# Antibody Fv replacements against elongation factor 1-beta

Target, elongation factor 1-beta from a Thermoplasmatota archaeon: MSEVMMVYKVMPDGTESDLDHIKREIKKTVEKHGTFKGSSEEKVAFGLKAIVAKLVVPDEGGIVDKIEEELKGIEEVQSVSAEDVTLID

Starting Fv: VH: EVQLQQSGPELVKPGASVKISCKTSGYSDALQYDYWVKQSLGKSLEWIGGNDIKTDKTTYKQFFKGKATLTVDKSSSTAYMELRSLTSEDSAVYYCARVEITPHTQESFWGQGTSVTVSS VL: DIVMTQSQKFMSTSVGDRVSVTCKSSQNVDKVVAWYQQKPGQSPKALIYSASNRESGVPDHFTGSGSGTDFTLTISNVQSADLAEYFCQQTDELPSTFGGGTKLEIK

This is the structural model for those sequences.
Amino acid sequence: MSEVMMVYKVMPDGTESDLDHIKREIKKTVEKHGTFKGSSEEKVAFGLKAIVAKLVVPDEGGIVDKIEEELKGIEEVQSVSAEDVTLID
Amino acid sequence: EVQLQQSGPELVKPGASVKISCKTSGYSDALQYDYWVKQSLGKSLEWIGGNDIKTDKTTYKQFFKGKATLTVDKSSSTAYMELRSLTSEDSAVYYCARVEITPHTQESFWGQGTSVTVSS
Amino acid sequence: DIVMTQSQKFMSTSVGDRVSVTCKSSQNVDKVVAWYQQKPGQSPKALIYSASNRESGVPDHFTGSGSGTDFTLTISNVQSADLAEYFCQQTDELPSTFGGGTKLEIK
């Protein structure tokens, strides 16, 4: 079964967002679909930080968009983007 | 091309106050940070302070606390900086700037500058 | 406050040359550095964010590099239109701070 390694960048609402809470919700969301590989904080500008999440899931049609929409549903998340999508045979 | 429109030049007496306006392109779901910069003739850029648009948090450089007051009127898409108790050392060009941030990009927008001259 | 130092206040070069403008921060600012171009009589124009990313519409002969405390803006194949002053800015911590500027003169 083919798998996809994905990296998502998750932008919080602002400088006061609870990053630990968002990280926990990302992990919970990802684990519904596959394997959570970790998350880290990335400094952006002016005190804003992004969360970079790595995961591996089965290669299913629409999986990238489905996970993206679920991550966007997390409280205090402004936006989400898939930054890297790599097919693993 | 200027994307932030600032109010016009100010010629004022010492001790007066001025309020500079900065009309933006509006407020959106993108992350937006507005800030102000002072540039005296022949000198570098000095960061005055800024606003996190989503949270309304304002941060000032210590030197400018008490000199500058930053406000945002979201209904008119206008940011303001009031400078009080003006002296000749406040004579400078003042810029407003906005940074818009998405997961993929950052874009910066600058006003054309507002000259403030405090003198005679 | 974080001090940003541009040790080269003036640089002179010729069209077609490659020039590097340097910037050093007083502490580790990760990659959270921007570069600006200011032509005479104009407002600053952003070139680079996050040390190495060009903003939209910025020519690819502008290249940013560095992390930590040492940052470089490289202008390859310098053109007469590149006559300007160049500033670095750290946006890692508030208050944000600018370097003192480097004025590029083109012979």

The site comprises two target loops, Asp13 to Glu16 and Phe46 to Gly47, and the strand residues Lys9, Met11, Pro12, Lys43 to Ala45, Leu48, Gln78, Ser81 and Glu83. Binder residues carry HC (heavy chain) or LC (light chain); unlabelled residues are the target's. Numbering is sequential along each chain.

All structures and binding effects are computed, not measured. Each step modifies the reference, the best design so far, and is compared with it.

## HC Tyr33→Phe, HC Thr55→Asp

HC Tyr33 rests against Phe46, and HC Thr55 grazes Gly14 and Glu16. Bearing both replacements, the Fv is predicted to bind more strongly and becomes the reference.

HC Phe33 reaches Thr15 and Leu48 as well, so losing the hydroxyl may suit this largely nonpolar patch. HC Asp55 sits near the like-charged Glu16. Neither replacement can be credited alone.

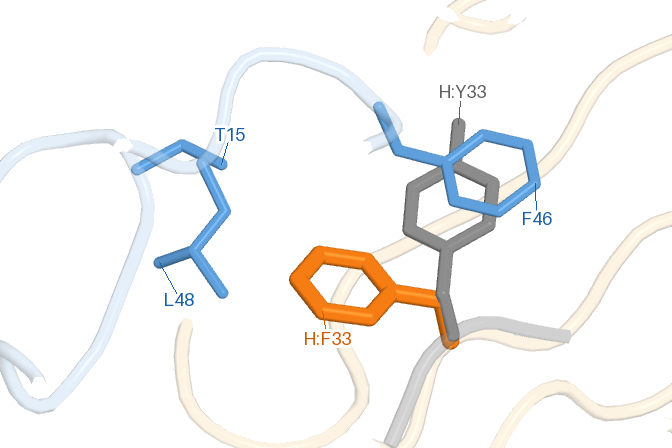
HC Tyr33→Phe beside Thr15, Phe46 and Leu48, with the old side chain gray, the new orange and the target blue. In every panel, a dashed line is a polar contact in that particular model; only those that persist from model to model count as bonds in the text.

## LC Asp30→Glu, LC Val32→Phe

LC Asp30 brushes Lys43, while LC Val32 contacts Lys43 and Ala45. Predicted binding deteriorates versus the reference.

LC Glu30 forms a salt bridge with Lys43, and LC Phe32 trades Ala45 for Val44. Losses elsewhere may outweigh this: HC Leu31 leaves Met11 and Gln78, and HC Lys54 loses its hydrogen bond to Gln78.

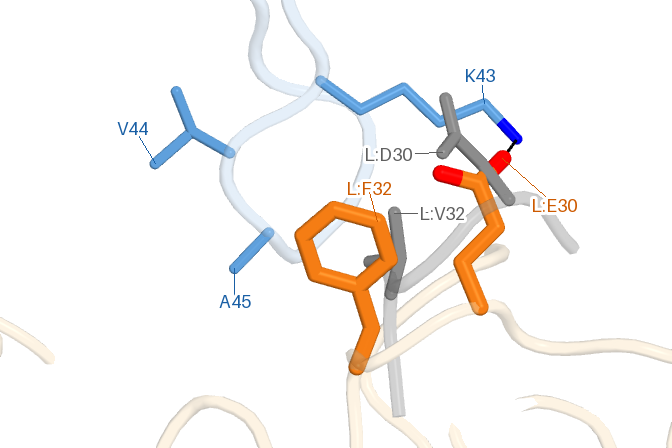
LC Asp30→Glu and Val32→Phe beside Lys43, Val44 and Ala45.

## HC Glu107→Ser, LC Val32→Phe

HC Glu107 has no lasting target contact; LC Val32 meets Lys43 and Ala45. Modelled engagement is reduced relative to the reference.

HC Ser107 stays off the target, and LC Phe32 again shifts to Val44. The same Met11 and Gln78 contacts vanish, suggesting that the ring disturbs the Fv's seating in this background.

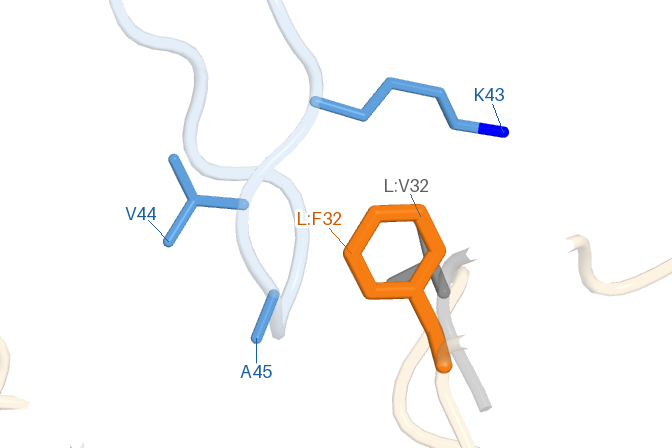
LC Val32→Phe beside Lys43, Val44 and Ala45.

## HC Phe33→Leu, HC Val99→Glu, LC Asp30→Ser

HC Phe33 contacts Thr15, Phe46 and Leu48, HC Val99 contacts Phe46, and LC Asp30 grazes Lys43. The computed verdict is reduced binding.

HC Leu33 keeps only Phe46, and LC Ser30 loses touch with the target. HC Glu99 sets a carboxylate against Phe46, probably at a desolvation cost.

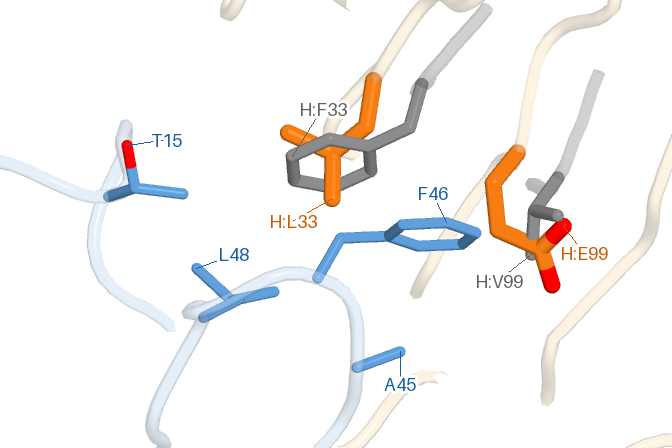
HC Phe33→Leu and Val99→Glu beside Thr15, Phe46 and Leu48.

## HC Asp52→Trp, HC Ile53→Thr, LC Val32→Phe

HC Asp52 skims Asp13 to Thr15, HC Ile53 has no stable contact, and LC Val32 meets Lys43 and Ala45. The prediction places this trio above the reference, and all three carry forward.

HC Trp52 lies against Thr15, Phe46 and Leu48 and hydrogen-bonds to the Phe46 backbone. HC Thr53 stays clear, while HC Lys54 gains a salt bridge with Asp13. Spanning both loops with a ring plausibly helps. LC Phe32, on Lys43 and Val44, may contribute or merely be tolerated.

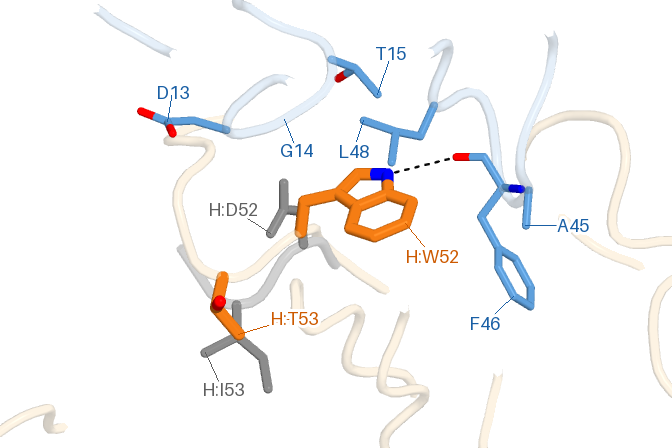
HC Asp52→Trp and Ile53→Thr with Thr15, Phe46 and Leu48.

## HC Asp55→Val, HC Gln106→Tyr

HC Asp55 now hydrogen-bonds to Thr15 and the Thr15 and Glu16 backbone; HC Gln106 grazes Ala45 and Phe46. The pair is expected to bind less well than the reference.

HC Val55 only leans on Glu16, and HC Tyr106 remains peripheral. The lost hydrogen bonds probably matter more than relief from charge repulsion.

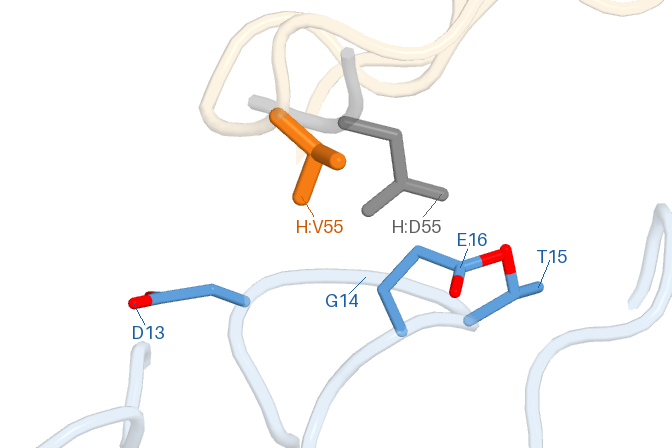
HC Asp55→Val beside Asp13 to Glu16.

## HC Leu31→Ile, HC Val99→Trp

HC Leu31 contacts Met11, Asp13 and Gln78; HC Val99 contacts Phe46. With these replacements, the Fv is predicted to bind less strongly.

HC Ile31 trades Asp13 for Leu48, and the bulkier HC Trp99 finds no new partner. Losing the salt bridge from HC Lys54 to Asp13 may contribute.

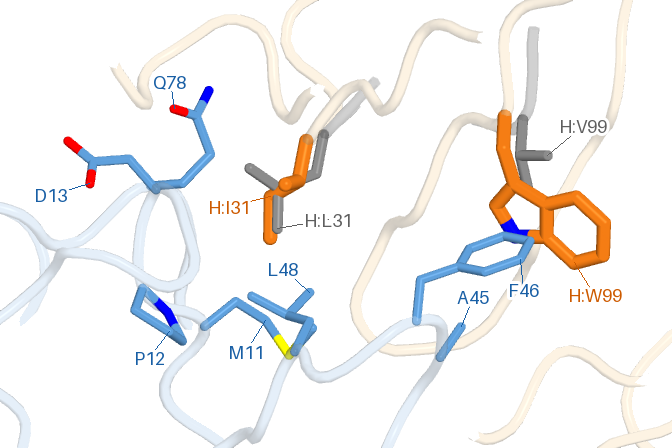
HC Leu31→Ile and Val99→Trp with Met11, Asp13, Phe46 and Leu48.

## HC Leu31→Phe, HC Tyr35→Phe, LC Gln89→Leu

HC Leu31 sits among Met11, Asp13 and Gln78, while HC Tyr35 and LC Gln89 brush Phe46. Computed binding deteriorates sharply.

HC Phe31 leaves Asp13 for Leu48 and Ser79, HC Phe35 disengages, and LC Leu89 stays marginal. HC Lys54 loses packing against Asp13 and its Gln78 hydrogen bond, perhaps displaced by the new ring.

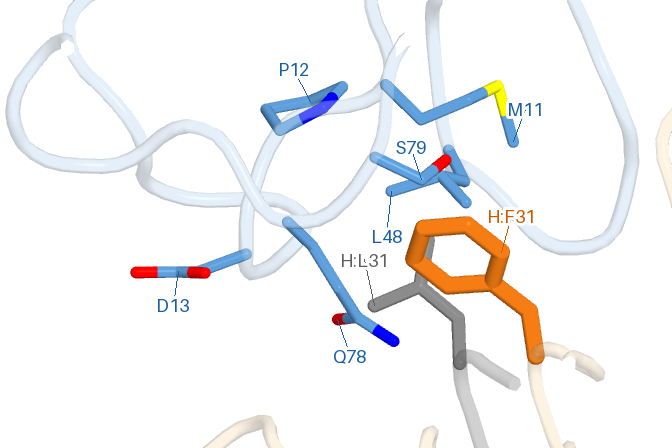
HC Leu31→Phe beside Met11, Asp13, Gln78 and Ser79.

## HC Lys57→Arg, LC Gln89→Trp

HC Lys57 makes a backbone hydrogen bond to Glu16; LC Gln89 hardly reaches Phe46. Predicted engagement falls relative to the reference.

HC Arg57 keeps the bond, and LC Trp89 settles against Phe46. The contacts do not explain the decline.

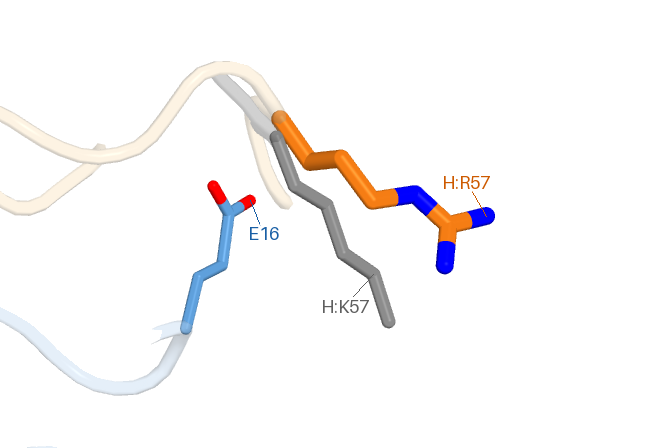
HC Lys57→Arg beside Glu16.

## HC Trp52→Phe, HC Pro103→Ala

HC Trp52 spans Thr15, Phe46 and Leu48. HC Pro103 contacts Met11 and Ser81, with a backbone hydrogen bond to Lys9. The modelled verdict is improved binding, making this the reference.

HC Phe52 gives up the hydrogen bond to Phe46 but keeps the packing and adds Gly14. HC Ala103 retains only the Lys9 bond. Smaller side chains may seat more easily, though the contacts leave the cause uncertain.

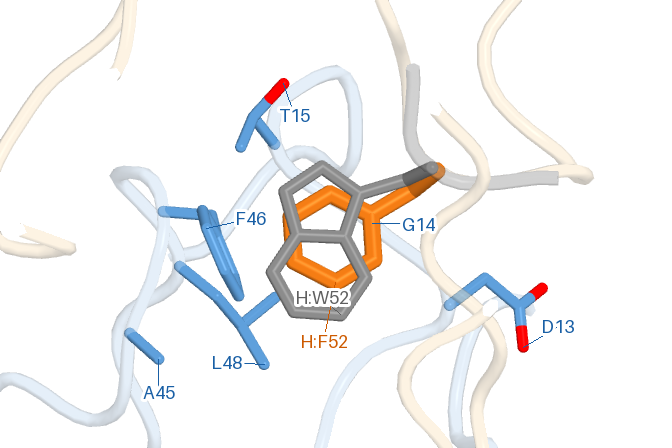
HC Trp52→Phe beside Gly14, Thr15, Phe46 and Leu48.

## HC Asp56→Val, LC Leu94→Val, LC Ser96→Ala

HC Asp56 bonds through its backbone to the like-charged Glu16; LC Leu94 and LC Ser96 flank Phe46. The prediction puts this variant level with the reference, which stays.

The bond and both Phe46 contacts persist, suggesting some tolerance here. Removing the charge brings no evident benefit in this combination.

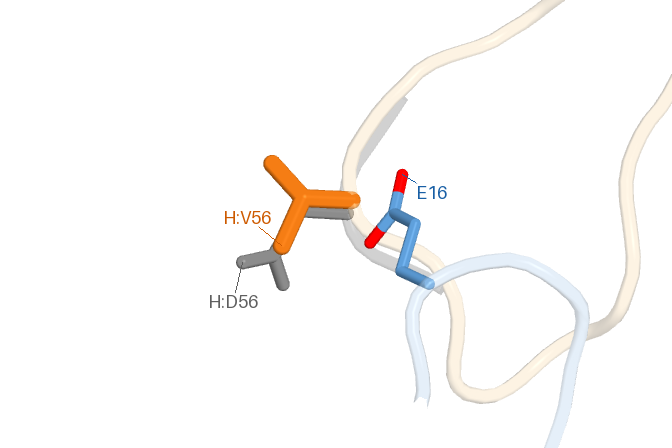
HC Asp56→Val beside Glu16.

## HC Leu31→Lys, LC Phe32→Asn

HC Leu31 now contacts Asp13, Leu48 and Gln78; LC Phe32 covers Lys43 and Val44. Expected binding is far inferior to that of the reference.

HC Lys31 hydrogen-bonds to the Asp13 backbone but leaves Leu48, and LC Asn32 scarcely reaches its partners. Lost nonpolar packing on both chains is a likely cause.

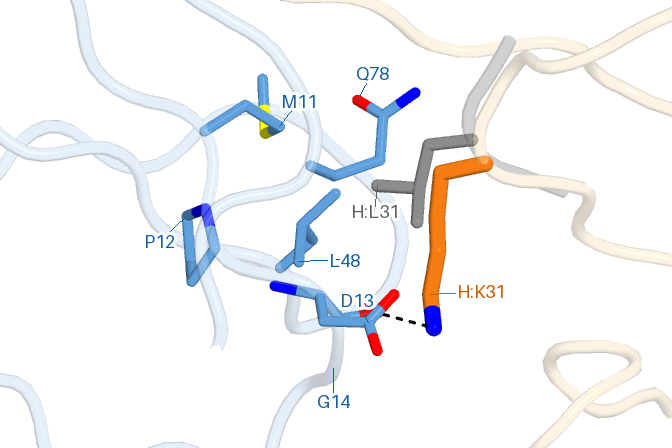
HC Leu31→Lys beside Asp13, Leu48 and Gln78.

## LC Thr91→Arg, LC Asp92→Glu

LC Thr91 touches Phe46 and pairs with its backbone. LC Asp92 forms a salt bridge with Lys43 and a backbone bond with Gly47. Bearing both replacements, the Fv binds with about the same predicted strength, and the reference stands.

Only the Gly47 bond disappears. Preserved Phe46 contacts and an acid facing Lys43 apparently suffice.

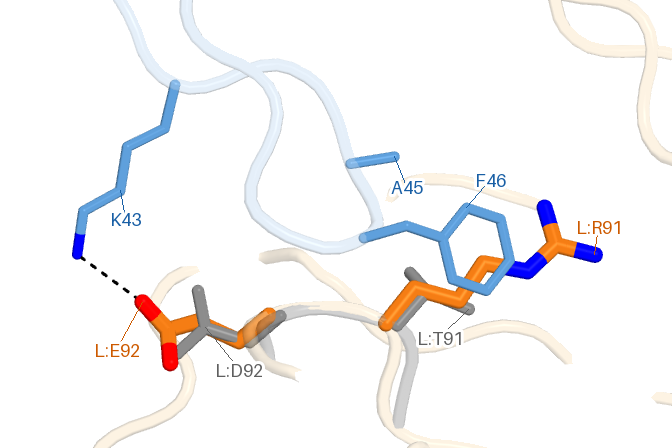
LC Thr91→Arg and Asp92→Glu beside Lys43, Ala45 and Phe46.

## HC Ile101→Leu, LC Ser96→Arg

HC Ile101 skims Met11 and Val44 to Phe46; LC Ser96 abuts Phe46. Modelled binding deteriorates steeply.

Both new side chains contact Phe46, while HC His104 loses its packing against Glu83. A large cation may fit poorly beside Phe46, but the contacts hardly account for so large a drop.

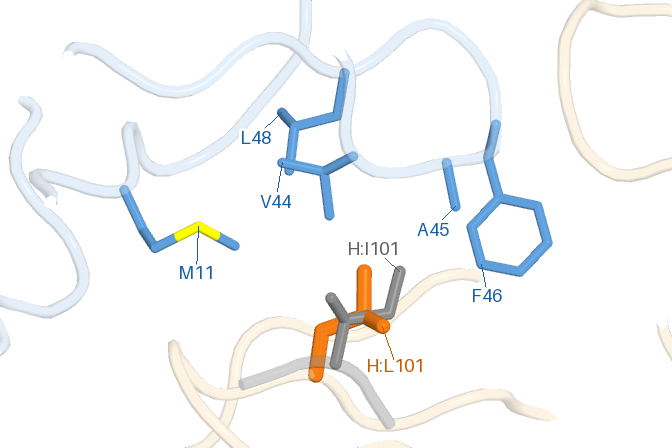
HC Ile101→Leu beside Met11, Val44 and Phe46.

## HC Leu31→Pro, HC Phe33→Tyr, HC Gln106→Glu

HC Leu31 contacts Asp13, Leu48 and Gln78, HC Phe33 meets Phe46, and HC Gln106 grazes Val44 and Ala45. Computed engagement is reduced.

HC Pro31 trades Asp13 for Met11, HC Tyr33 keeps Phe46, and HC Glu106 stays marginal. LC Asp92 lets go of Gly47 and LC Ser96 of Phe46, suggesting a looser hold on both loops.

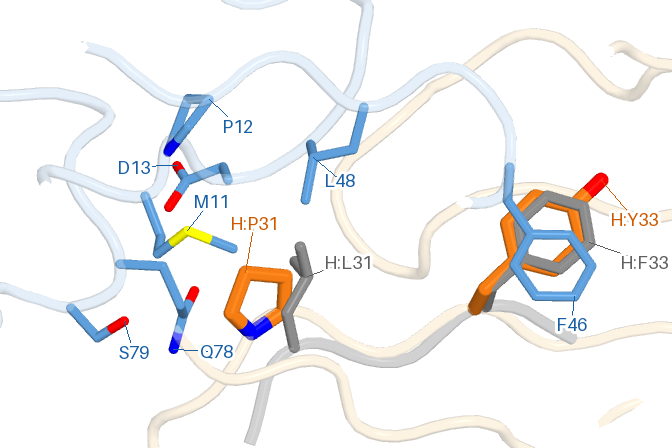
HC Leu31→Pro and Phe33→Tyr with Met11, Asp13, Phe46 and Gln78.

## HC Leu31→Pro, HC Asp55→Phe

HC Leu31 touches Asp13, Leu48 and Gln78, while HC Asp55 hydrogen-bonds to Thr15 and Glu16. The predicted verdict is greatly reduced binding.

HC Pro31 again leaves Asp13. HC Phe55 lies against Asp13, Gly14 and Glu16 without hydrogen bonds, and HC Asp56 loses its own bond to Glu16. Dismantling this polar network probably adds to the cost.

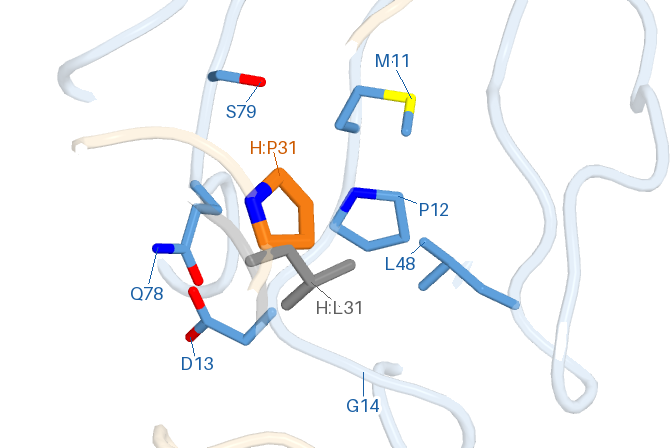
HC Leu31→Pro beside Met11, Asp13, Leu48 and Gln78.

## The final design and what the target favors

The best design comes from the tenth step and is predicted to bind far better than the start. It carries HC Tyr33→Phe, HC Asp52→Phe, HC Ile53→Thr, HC Thr55→Asp, HC Pro103→Ala and LC Val32→Phe.

Final Fv: VH: EVQLQQSGPELVKPGASVKISCKTSGYSDALQFDYWVKQSLGKSLEWIGGNFTKDDKTTYKQFFKGKATLTVDKSSSTAYMELRSLTSEDSAVYYCARVEITAHTQESFWGQGTSVTVSS VL: DIVMTQSQKFMSTSVGDRVSVTCKSSQNVDKFVAWYQQKPGQSPKALIYSASNRESGVPDHFTGSGSGTDFTLTISNVQSADLAEYFCQQTDELPSTFGGGTKLEIK

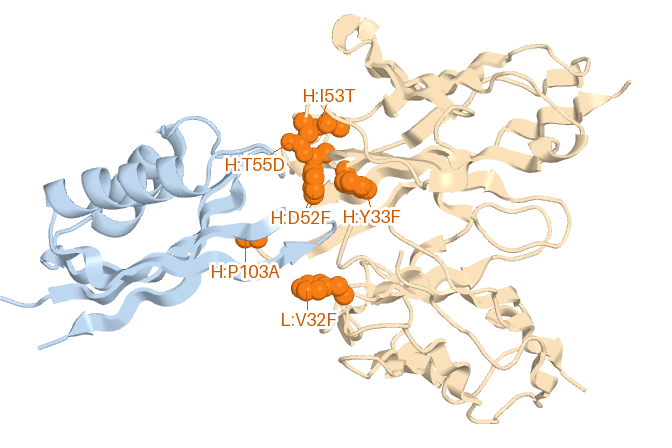
The final complex, with the target pale blue, the binder pale orange and side chains changed from the start as orange spheres.

Every step combines replacements, so single-position preferences are inferred. The predictions favor uncharged packing around Phe46 from HC Phe33, HC Phe52, HC Val99, LC Leu94 and a small residue at LC 96, with the ring at HC 52 spanning both target loops. They also favor leucine at HC 31, since every variant with isoleucine, phenylalanine, lysine or proline there fares worse.

Around this core, the predictions favor polar partners: HC Asp55 hydrogen-bonding to Thr15 and Glu16, HC Lys54 engaging Asp13 and Gln78, and an acid at LC 92 facing Lys43. They disfavor hydrophobic residues at HC 55, and added charge or bulk at HC 99 and LC 96.